Side-chain swaps in an antibody Fv against a Streptomyces CSD domain-containing protein

Exposed aromatic rings lie beside charged groups on the strands and loops of this site, so a binder must cover nonpolar surface without leaving buried charges unpaired. The target is a cold-shock domain (CSD)-containing protein from Streptomyces, and the binder is an antibody Fv. All structures and outcomes come from comparing computed models, and none is measured.

Target sequence: MTEQRREGIVDWWDRERGYGFIVPFGDTDQIYVEASALEGTHVLSCEQHVSFLLQFTEGRFQARSVRP

Starting Fv: VH: EVQLVESGGGLVQPGGSLRLSCAASGFNFELKVMNWVRQAPGKGLEWVGQIWLKYSNYTTHYAESVKGRFTISRDDSKNSLYLQMNSLKTEDTAVYYCARNLRIKLNPFDYWGQGTTVTVSS VL: DIVMTQTPLSLSVTPGQPASISCKSSQSLVNEYGFTYLNWVLQKPGQSPQRLIYEASKRASGVPDRFSGSGSGTDFTLKISRVEAEDVGVYYCMQSLGLITFGQGTKLEIK

The predicted pose of the binder on its target:
């Protein structure tokens, strides 16, 4: 296993559309996340701490394997 | 009842130093990106800089006009934001506002303080 | 830095008439996820600035629906459908995609 699991804080989450953004610890960018990437839930909350793996797909980074 | 209250403004000579404070209340201060914005007399708004969360090692960003002279810091235990201004110039004369981002980038400046006035003059 | 250019720099409007303010950015304000980082701020005489519009077209809480924002990419517009006396002040567009920058401001006065 060579991928490193990262931690971050949910910046915001759109409950109706099922997506949002995470700010990774140690970083000032934000990473896109959608409901299909969540484990054990289908919704996140603003200011929630999460862990995740980084995925590069279709020319953009997004979070996958997101754990509350 | 989000509140932001700036203080520490005053008259200072060119080359001097001044420290501004912004006291925050009514929200989870440690989880919000905080900003300083200034407005010279009769002029428009100019962003001065921002400070991020402890989780990003309190990373700061500055406008080029103040980089190297101004330092933004925060004390999350006191819900306070600071602006240390060194090597002041007459061009730094302005009202200084603190402002909060509700969301880190997408929803900035949802609350502003009342401002504190800095005058840099011989 | 992203340059924000507003036109006009001043407006004088009869109450009840519409007003329109243009804002152009030197580069696209849409990120790779399709979100637009354009905001509008109003500073009324003698007051601190207040946010009006975020994400180009979303009204901040408490902002009357006579204010509307539109546009995408590099060209944005703020419209006031019926100007009221309380709308006097200076309107700034500003971007938050990069290091934050403001337009020059547009002063709205009642004629």

Binder residues are labelled heavy or light and numbered sequentially along each chain. Each design is made from the best one so far, called the reference, which is initially the starting Fv.

Design 1 combines heavy Y55M and light E32Y. Heavy Tyr55 rests against target Ile9, Phe25 and His49 and shares a backbone hydrogen bond with target Gly26, while light Glu32 grazes target Arg60. Relative to the reference, the pair is predicted to bind far worse. No reliable binding geometry emerges. Losing the heavy-chain ring may matter, but the swaps cannot be separated.

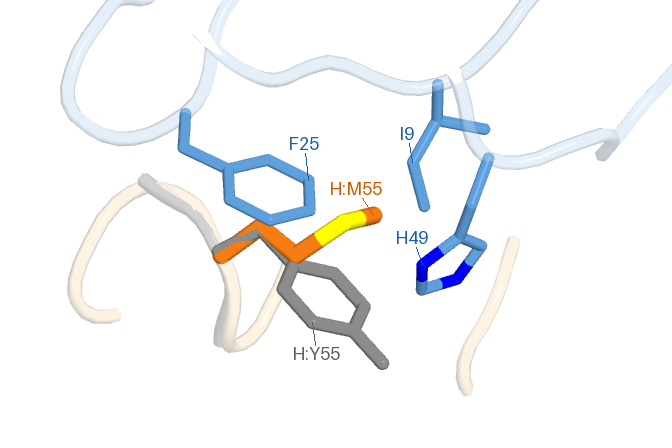
Heavy Y55M is overlaid on the earlier pose near target Ile9, Phe25 and His49, with the old side chain gray, the new one orange and target residues blue. In every panel, a dashed line is a polar contact in that particular model; the discussion ignores those that don't recur across predictions.

Design 2 makes heavy L31R and R103G. The leucine contacts target Glu47, and the original arginine lies against target Asp11 and Trp12. With both installed, the Fv is expected to be a far inferior binder. Its placement is uncertain, so contacts cannot explain the loss, although glycine leaves no side chain to cover target Trp12.

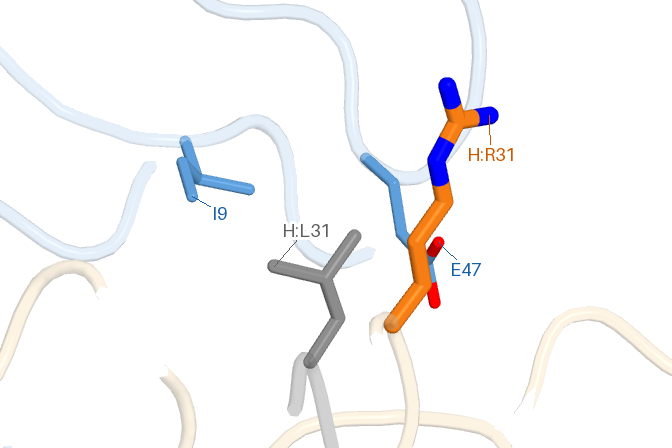
Heavy L31R is shown with target Ile9 and Glu47.

Design 3 pairs heavy L31R, beside target Glu47, with heavy I104H. Heavy Ile104 touches target Asp11 and Val23 and hydrogen-bonds to the aspartate through its backbone. This set falls far below the reference in predicted binding. The complex is not modelled with confidence, and either swap could be responsible, since each makes a nonpolar contact residue polar.

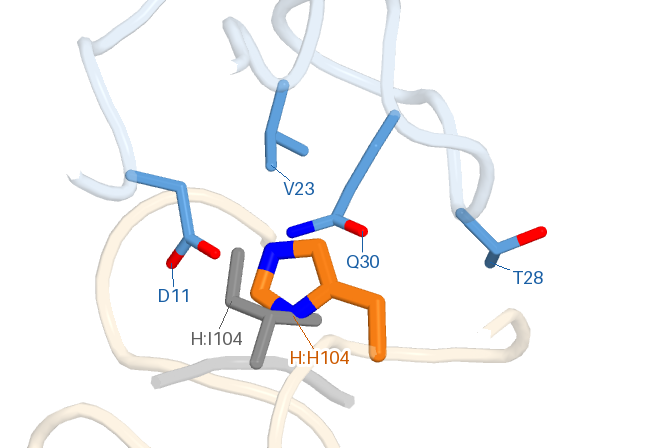
Heavy I104H is shown with target Asp11, Val23, Thr28 and Gln30.

Design 4 makes heavy L106V, shortening a leucine that leans on target Trp12. The swap is predicted to bind worse than the reference. No dependable pose results, but valine may be too short to reach the indole ring.

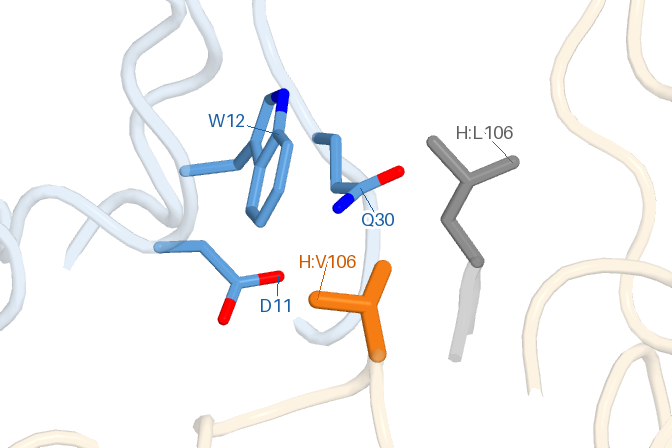
Heavy L106V is shown with target Asp11, Trp12 and Gln30.

Design 5 combines heavy K105P and light Y33F. The lysine skims target Gln30, while the tyrosine contacts target Phe21, Tyr32 and Arg60 and hydrogen-bonds to the backbone of target Phe61. With these swaps, the Fv is expected to be a much poorer binder. Its position is unresolved. Proline may distort the heavy CDR3 loop, though this design does not isolate it.

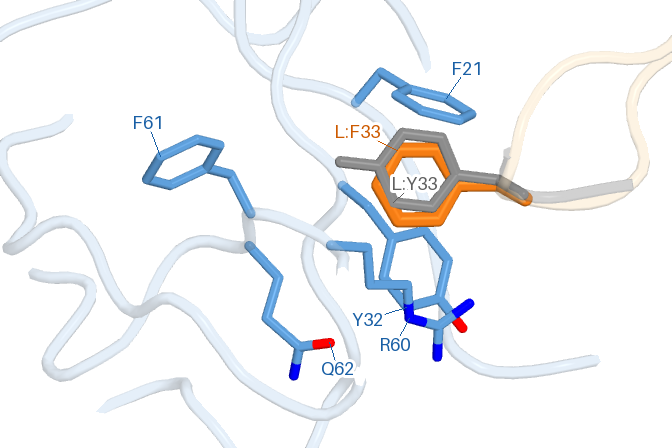
Light Y33F is overlaid on the earlier pose near target Phe21, Tyr32, Arg60 and Phe61.

Design 6 makes heavy I104V, trimming the side chain that meets target Asp11 and Val23. It outperforms the reference in predicted binding and is carried forward. Valine keeps the same contacts and backbone hydrogen bond, so these do not explain the gain. The smaller group may fit with less strain.

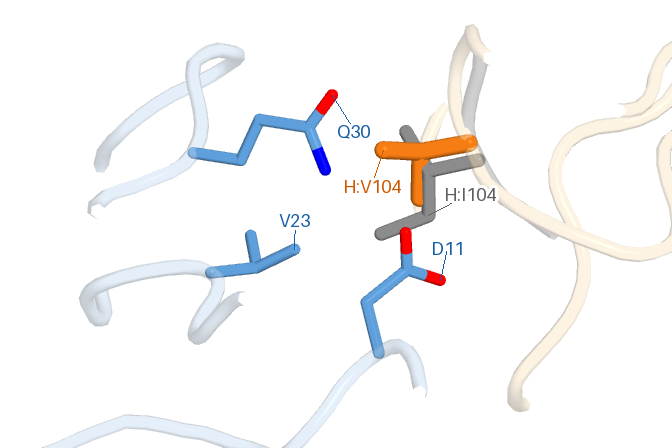
Heavy I104V is shown with target Asp11, Val23 and Gln30.

Design 7 combines light N31D and Y33F. The asparagine has no persistent partner, and the tyrosine engages target Phe21, Tyr32, Arg60 and Phe61. The pair is predicted to bind better and becomes the reference. Light Phe33 keeps target Tyr32 and Arg60 but loses the hydrogen bond and target Phe21, which light Asp31 now brushes. Elsewhere, heavy Trp52 gains target Val23, heavy Lys105 settles against target Gln30 and light Glu32 against target Arg60, while heavy Tyr55 leaves target His49. The benefit may come from a small resettling of the whole interface.

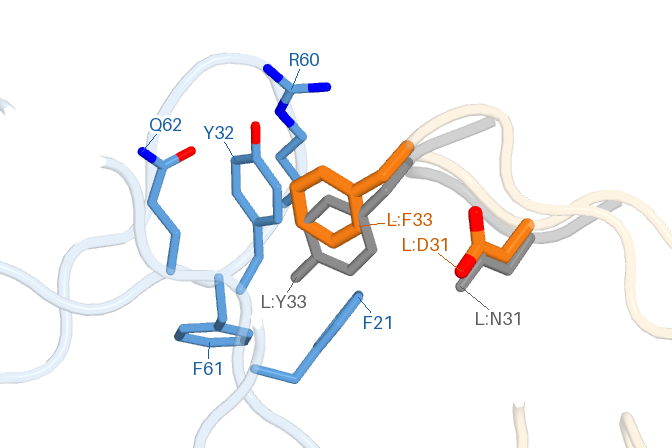
Light Y33F and N31D are shown with target Phe21, Tyr32, Arg60 and Phe61.

Design 8 makes heavy L31Y and K105M, at residues touching target Glu47 and Gln30, respectively. With both installed, the Fv is expected to be a superior binder, and both are kept. The old contacts persist, and heavy Tyr31 also reaches target Ile9. Wider nonpolar coverage is a plausible cause, though methionine may contribute.

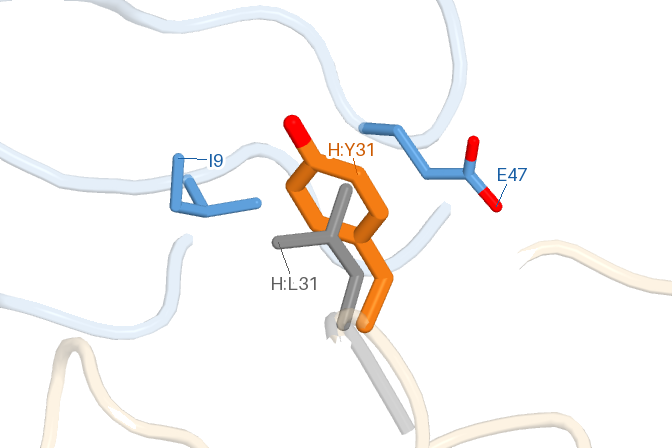
Heavy L31Y is shown with target Ile9 and Glu47.

Design 9 combines heavy Y31F and light F35I. The tyrosine covers target Ile9 and Glu47, and light Phe35 sits among target Trp12, Tyr19, Phe21 and Tyr32. The set is predicted to underperform the reference. Heavy Phe31 preserves its contacts, whereas light Ile35 retains only target Phe21, which suggests that this aromatic cluster needs a broad ring against it.

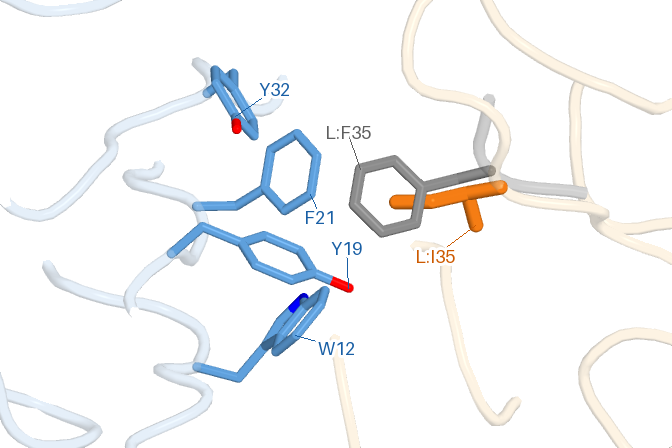
Light F35I is shown with target Trp12, Tyr19, Phe21 and Tyr32.

Design 10 makes heavy S56W and R103W. The serine hydrogen-bonds to the backbone of target Asp27, and the arginine lies on target Trp12. Relative to the reference, predicted binding is far worse. No trustworthy pose is found, and either bulky indole might crowd the interface.

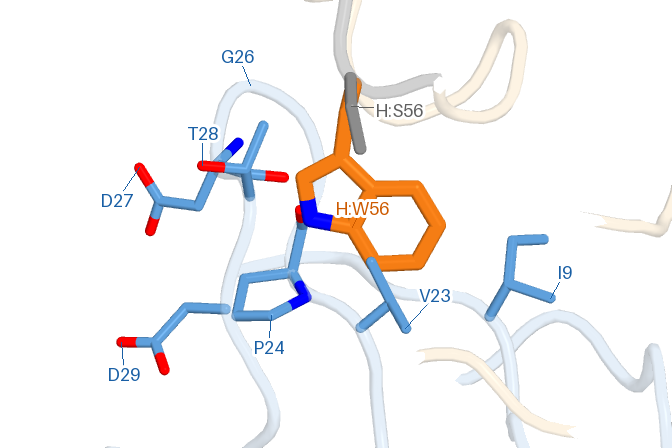
Heavy S56W is overlaid on the earlier pose near target Gly26, Asp27 and Thr28.

Design 11 makes heavy R103Y and V104N. The arginine contacts target Trp12, and the valine target Asp11 and Val23. With these swaps, the Fv is expected to be a much weaker binder. Heavy Tyr103 touches target Asp11, Trp12 and Cys46, while heavy Asn104 adds a hydrogen bond to target Asp11 but loses target Val23. That bond may not repay the lost packing and the cost of burying an amide.

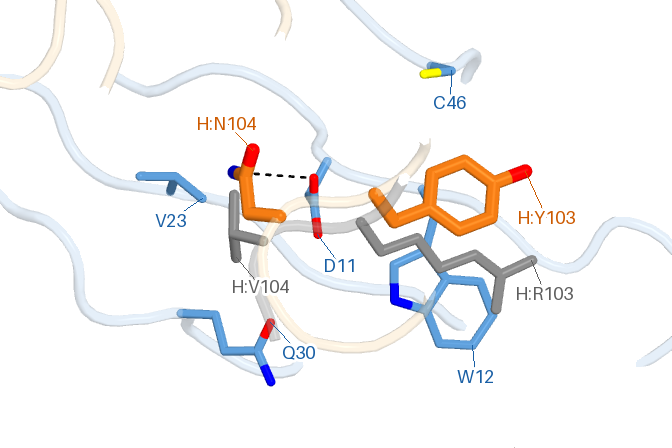
Heavy V104N and R103Y are shown with target Asp11, Trp12, Val23 and Cys46.

Design 12 makes heavy L102K and V104Q. The leucine only grazes target Asp11, while the valine sits against target Asp11 and Val23. This set trails the reference by a wide predicted margin. Heavy Lys102 stays peripheral, and heavy Gln104 trades target Val23 for a hydrogen bond to target Asp11. Heavy His61 also loses target Thr28, and heavy Met105 and light Tyr37 lose target Gln30. The recurring pattern suggests that heavy position 104 should stay small and nonpolar, although no polar swap there is tested alone.

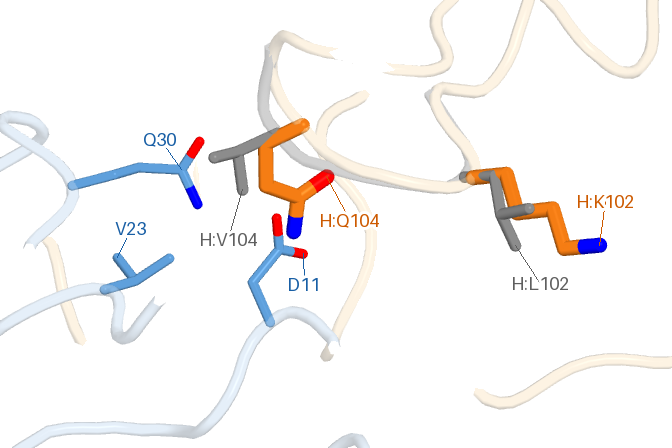
Heavy V104Q and L102K are shown with target Asp11, Val23 and Gln30.

Design 13 makes heavy W52K, replacing a ring that spans target Val23 and Thr28. It is predicted to bind far worse than the reference. Lysine keeps only target Thr28, which heavy His61 now loses. Light Glu32 and Phe35 lose their packing against target Arg60 and Tyr32, respectively, although light Phe33 gains target Phe21. The indole probably both shields nonpolar surface and helps seat the Fv.

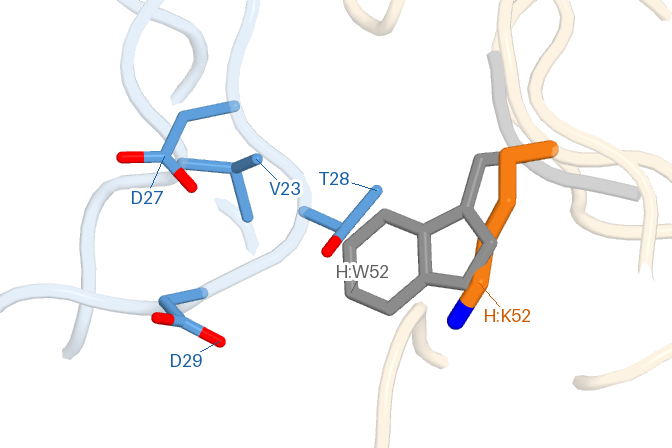
Heavy W52K is shown with target Val23, Asp27, Thr28 and Asp29.

Design 14 makes heavy Y55W and N107S. The tyrosine contacts target Ile9 and Phe25, with a backbone hydrogen bond to target Gly26, while the asparagine has no lasting contact. With both installed, the Fv is expected to be a stronger binder and becomes the reference. Heavy Trp55 keeps those interactions and adds target His49, while heavy Ser107 stays unengaged. The larger ring is the likelier cause, but an indirect effect of serine remains possible.

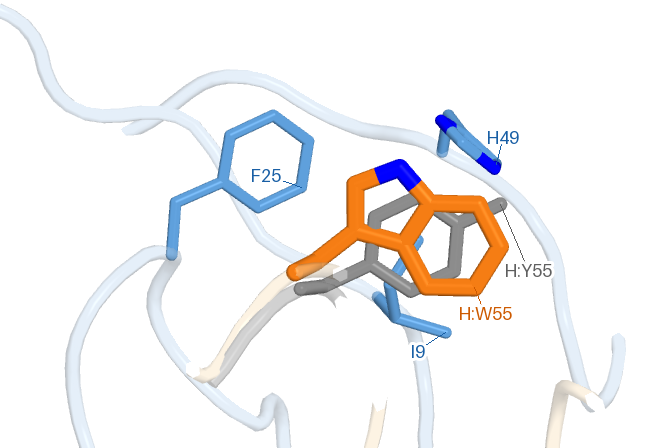
Heavy Y55W is shown with target Ile9, Phe25 and His49.

Design 15 makes heavy Y31R. The tyrosine covers target Ile9 and Glu47 and now hydrogen-bonds to target His49. The swap greatly underperforms the reference in predicted binding. Arginine contacts target Glu47 and bonds to its backbone, but forms no salt bridge and gives up target Ile9 and His49. Heavy Asn28 also stops packing against target Glu47. A ring appears to suit this mixed patch better than a complementary charge.

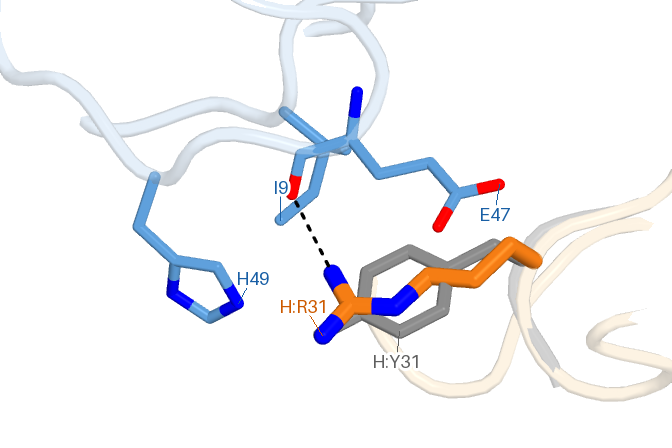
Heavy Y31R is shown with target Ile9, Glu47 and His49.

Design 16 combines heavy K32A and light D31Y. The lysine forms a salt bridge with target Glu47, and the aspartate brushes target Phe21 and Gln30. Relative to the reference, the pair is predicted to bind far worse. Neither new residue holds a contact. Hydrogen bonds from heavy Tyr31 to target His49 and from light Glu32 to target Arg60 vanish, and light Phe35 leaves target Trp12, while light Phe33 gains target Gln62. The missing salt bridge probably matters, but the light-chain swap may also disturb its loop.

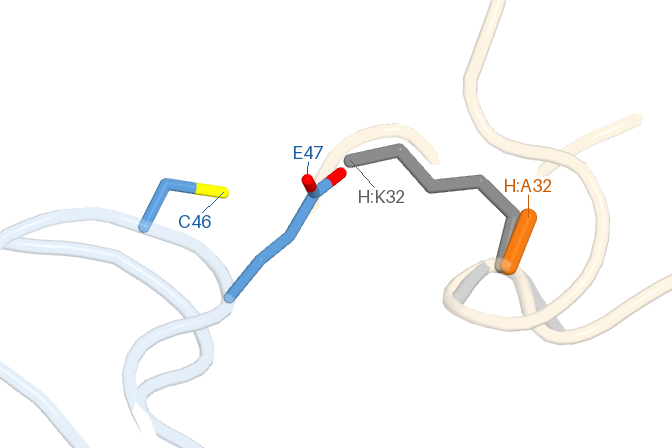
Heavy K32A is shown with target Cys46 and Glu47.

Design 17 makes light F33Y, returning a hydroxyl to the ring that contacts target Tyr32 and Arg60. With it installed, the Fv is expected to be a roughly equivalent binder, and the reference stands. The hydrogen bond to the backbone of target Phe61 returns, perhaps only offsetting the hydroxyl's lost bonds to water. This indirectly points to heavy K105P for the loss in design 5 and to light N31D for the gain in design 7.

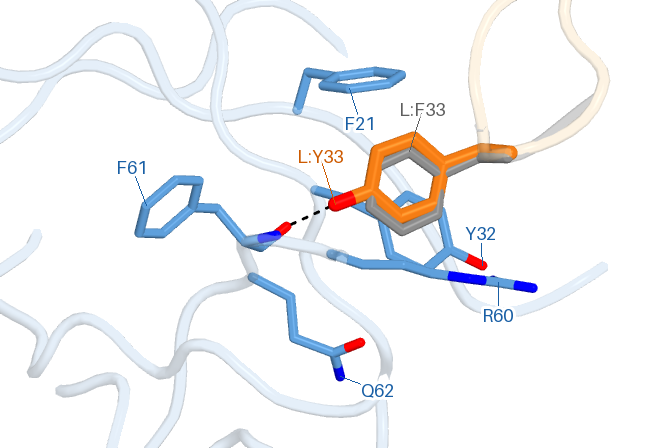
Light F33Y is shown with target Tyr32, Arg60 and Phe61.

The best overall is design 14, which is predicted to bind far better than the start and has a confidently modelled interface. It carries heavy L31Y, Y55W, I104V, K105M and N107S, with light N31D and Y33F.

Final Fv: VH: EVQLVESGGGLVQPGGSLRLSCAASGFNFEYKVMNWVRQAPGKGLEWVGQIWLKWSNYTTHYAESVKGRFTISRDDSKNSLYLQMNSLKTEDTAVYYCARNLRVMLSPFDYWGQGTTVTVSS VL: DIVMTQTPLSLSVTPGQPASISCKSSQSLVDEFGFTYLNWVLQKPGQSPQRLIYEASKRASGVPDRFSGSGSGTDFTLKISRVEAEDVGVYYCMQSLGLITFGQGTKLEIK

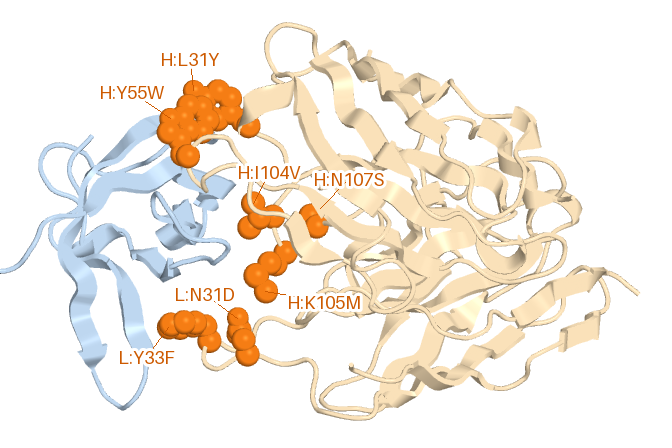
The final complex is shown with the target pale blue, the binder pale orange and the side chains that differ from the start as orange spheres.

The predictions favor broad rings over this target's exposed nonpolar surface: heavy Tyr31 and Trp55 around target Ile9 and His49, heavy Trp52 over target Val23 and Thr28, and light Phe35 in the aromatic cluster. Light position 33 accepts either Phe or Tyr. They also favor a compact valine at heavy 104 against target Asp11 and Val23, and keeping heavy Leu106 and Arg103 on target Trp12. The best models retain the salt bridge from heavy Lys32 to target Glu47 and the hydrogen bond from heavy Ser56 to target Asp27. The clearest things to avoid are replacing the rings at heavy 31 or 52 with positive charges and shortening heavy Leu106. Paired swaps also argue against polar groups at heavy 104 and proline at heavy 105. An added hydrogen bond does not by itself improve predicted binding here, especially when it costs nonpolar packing.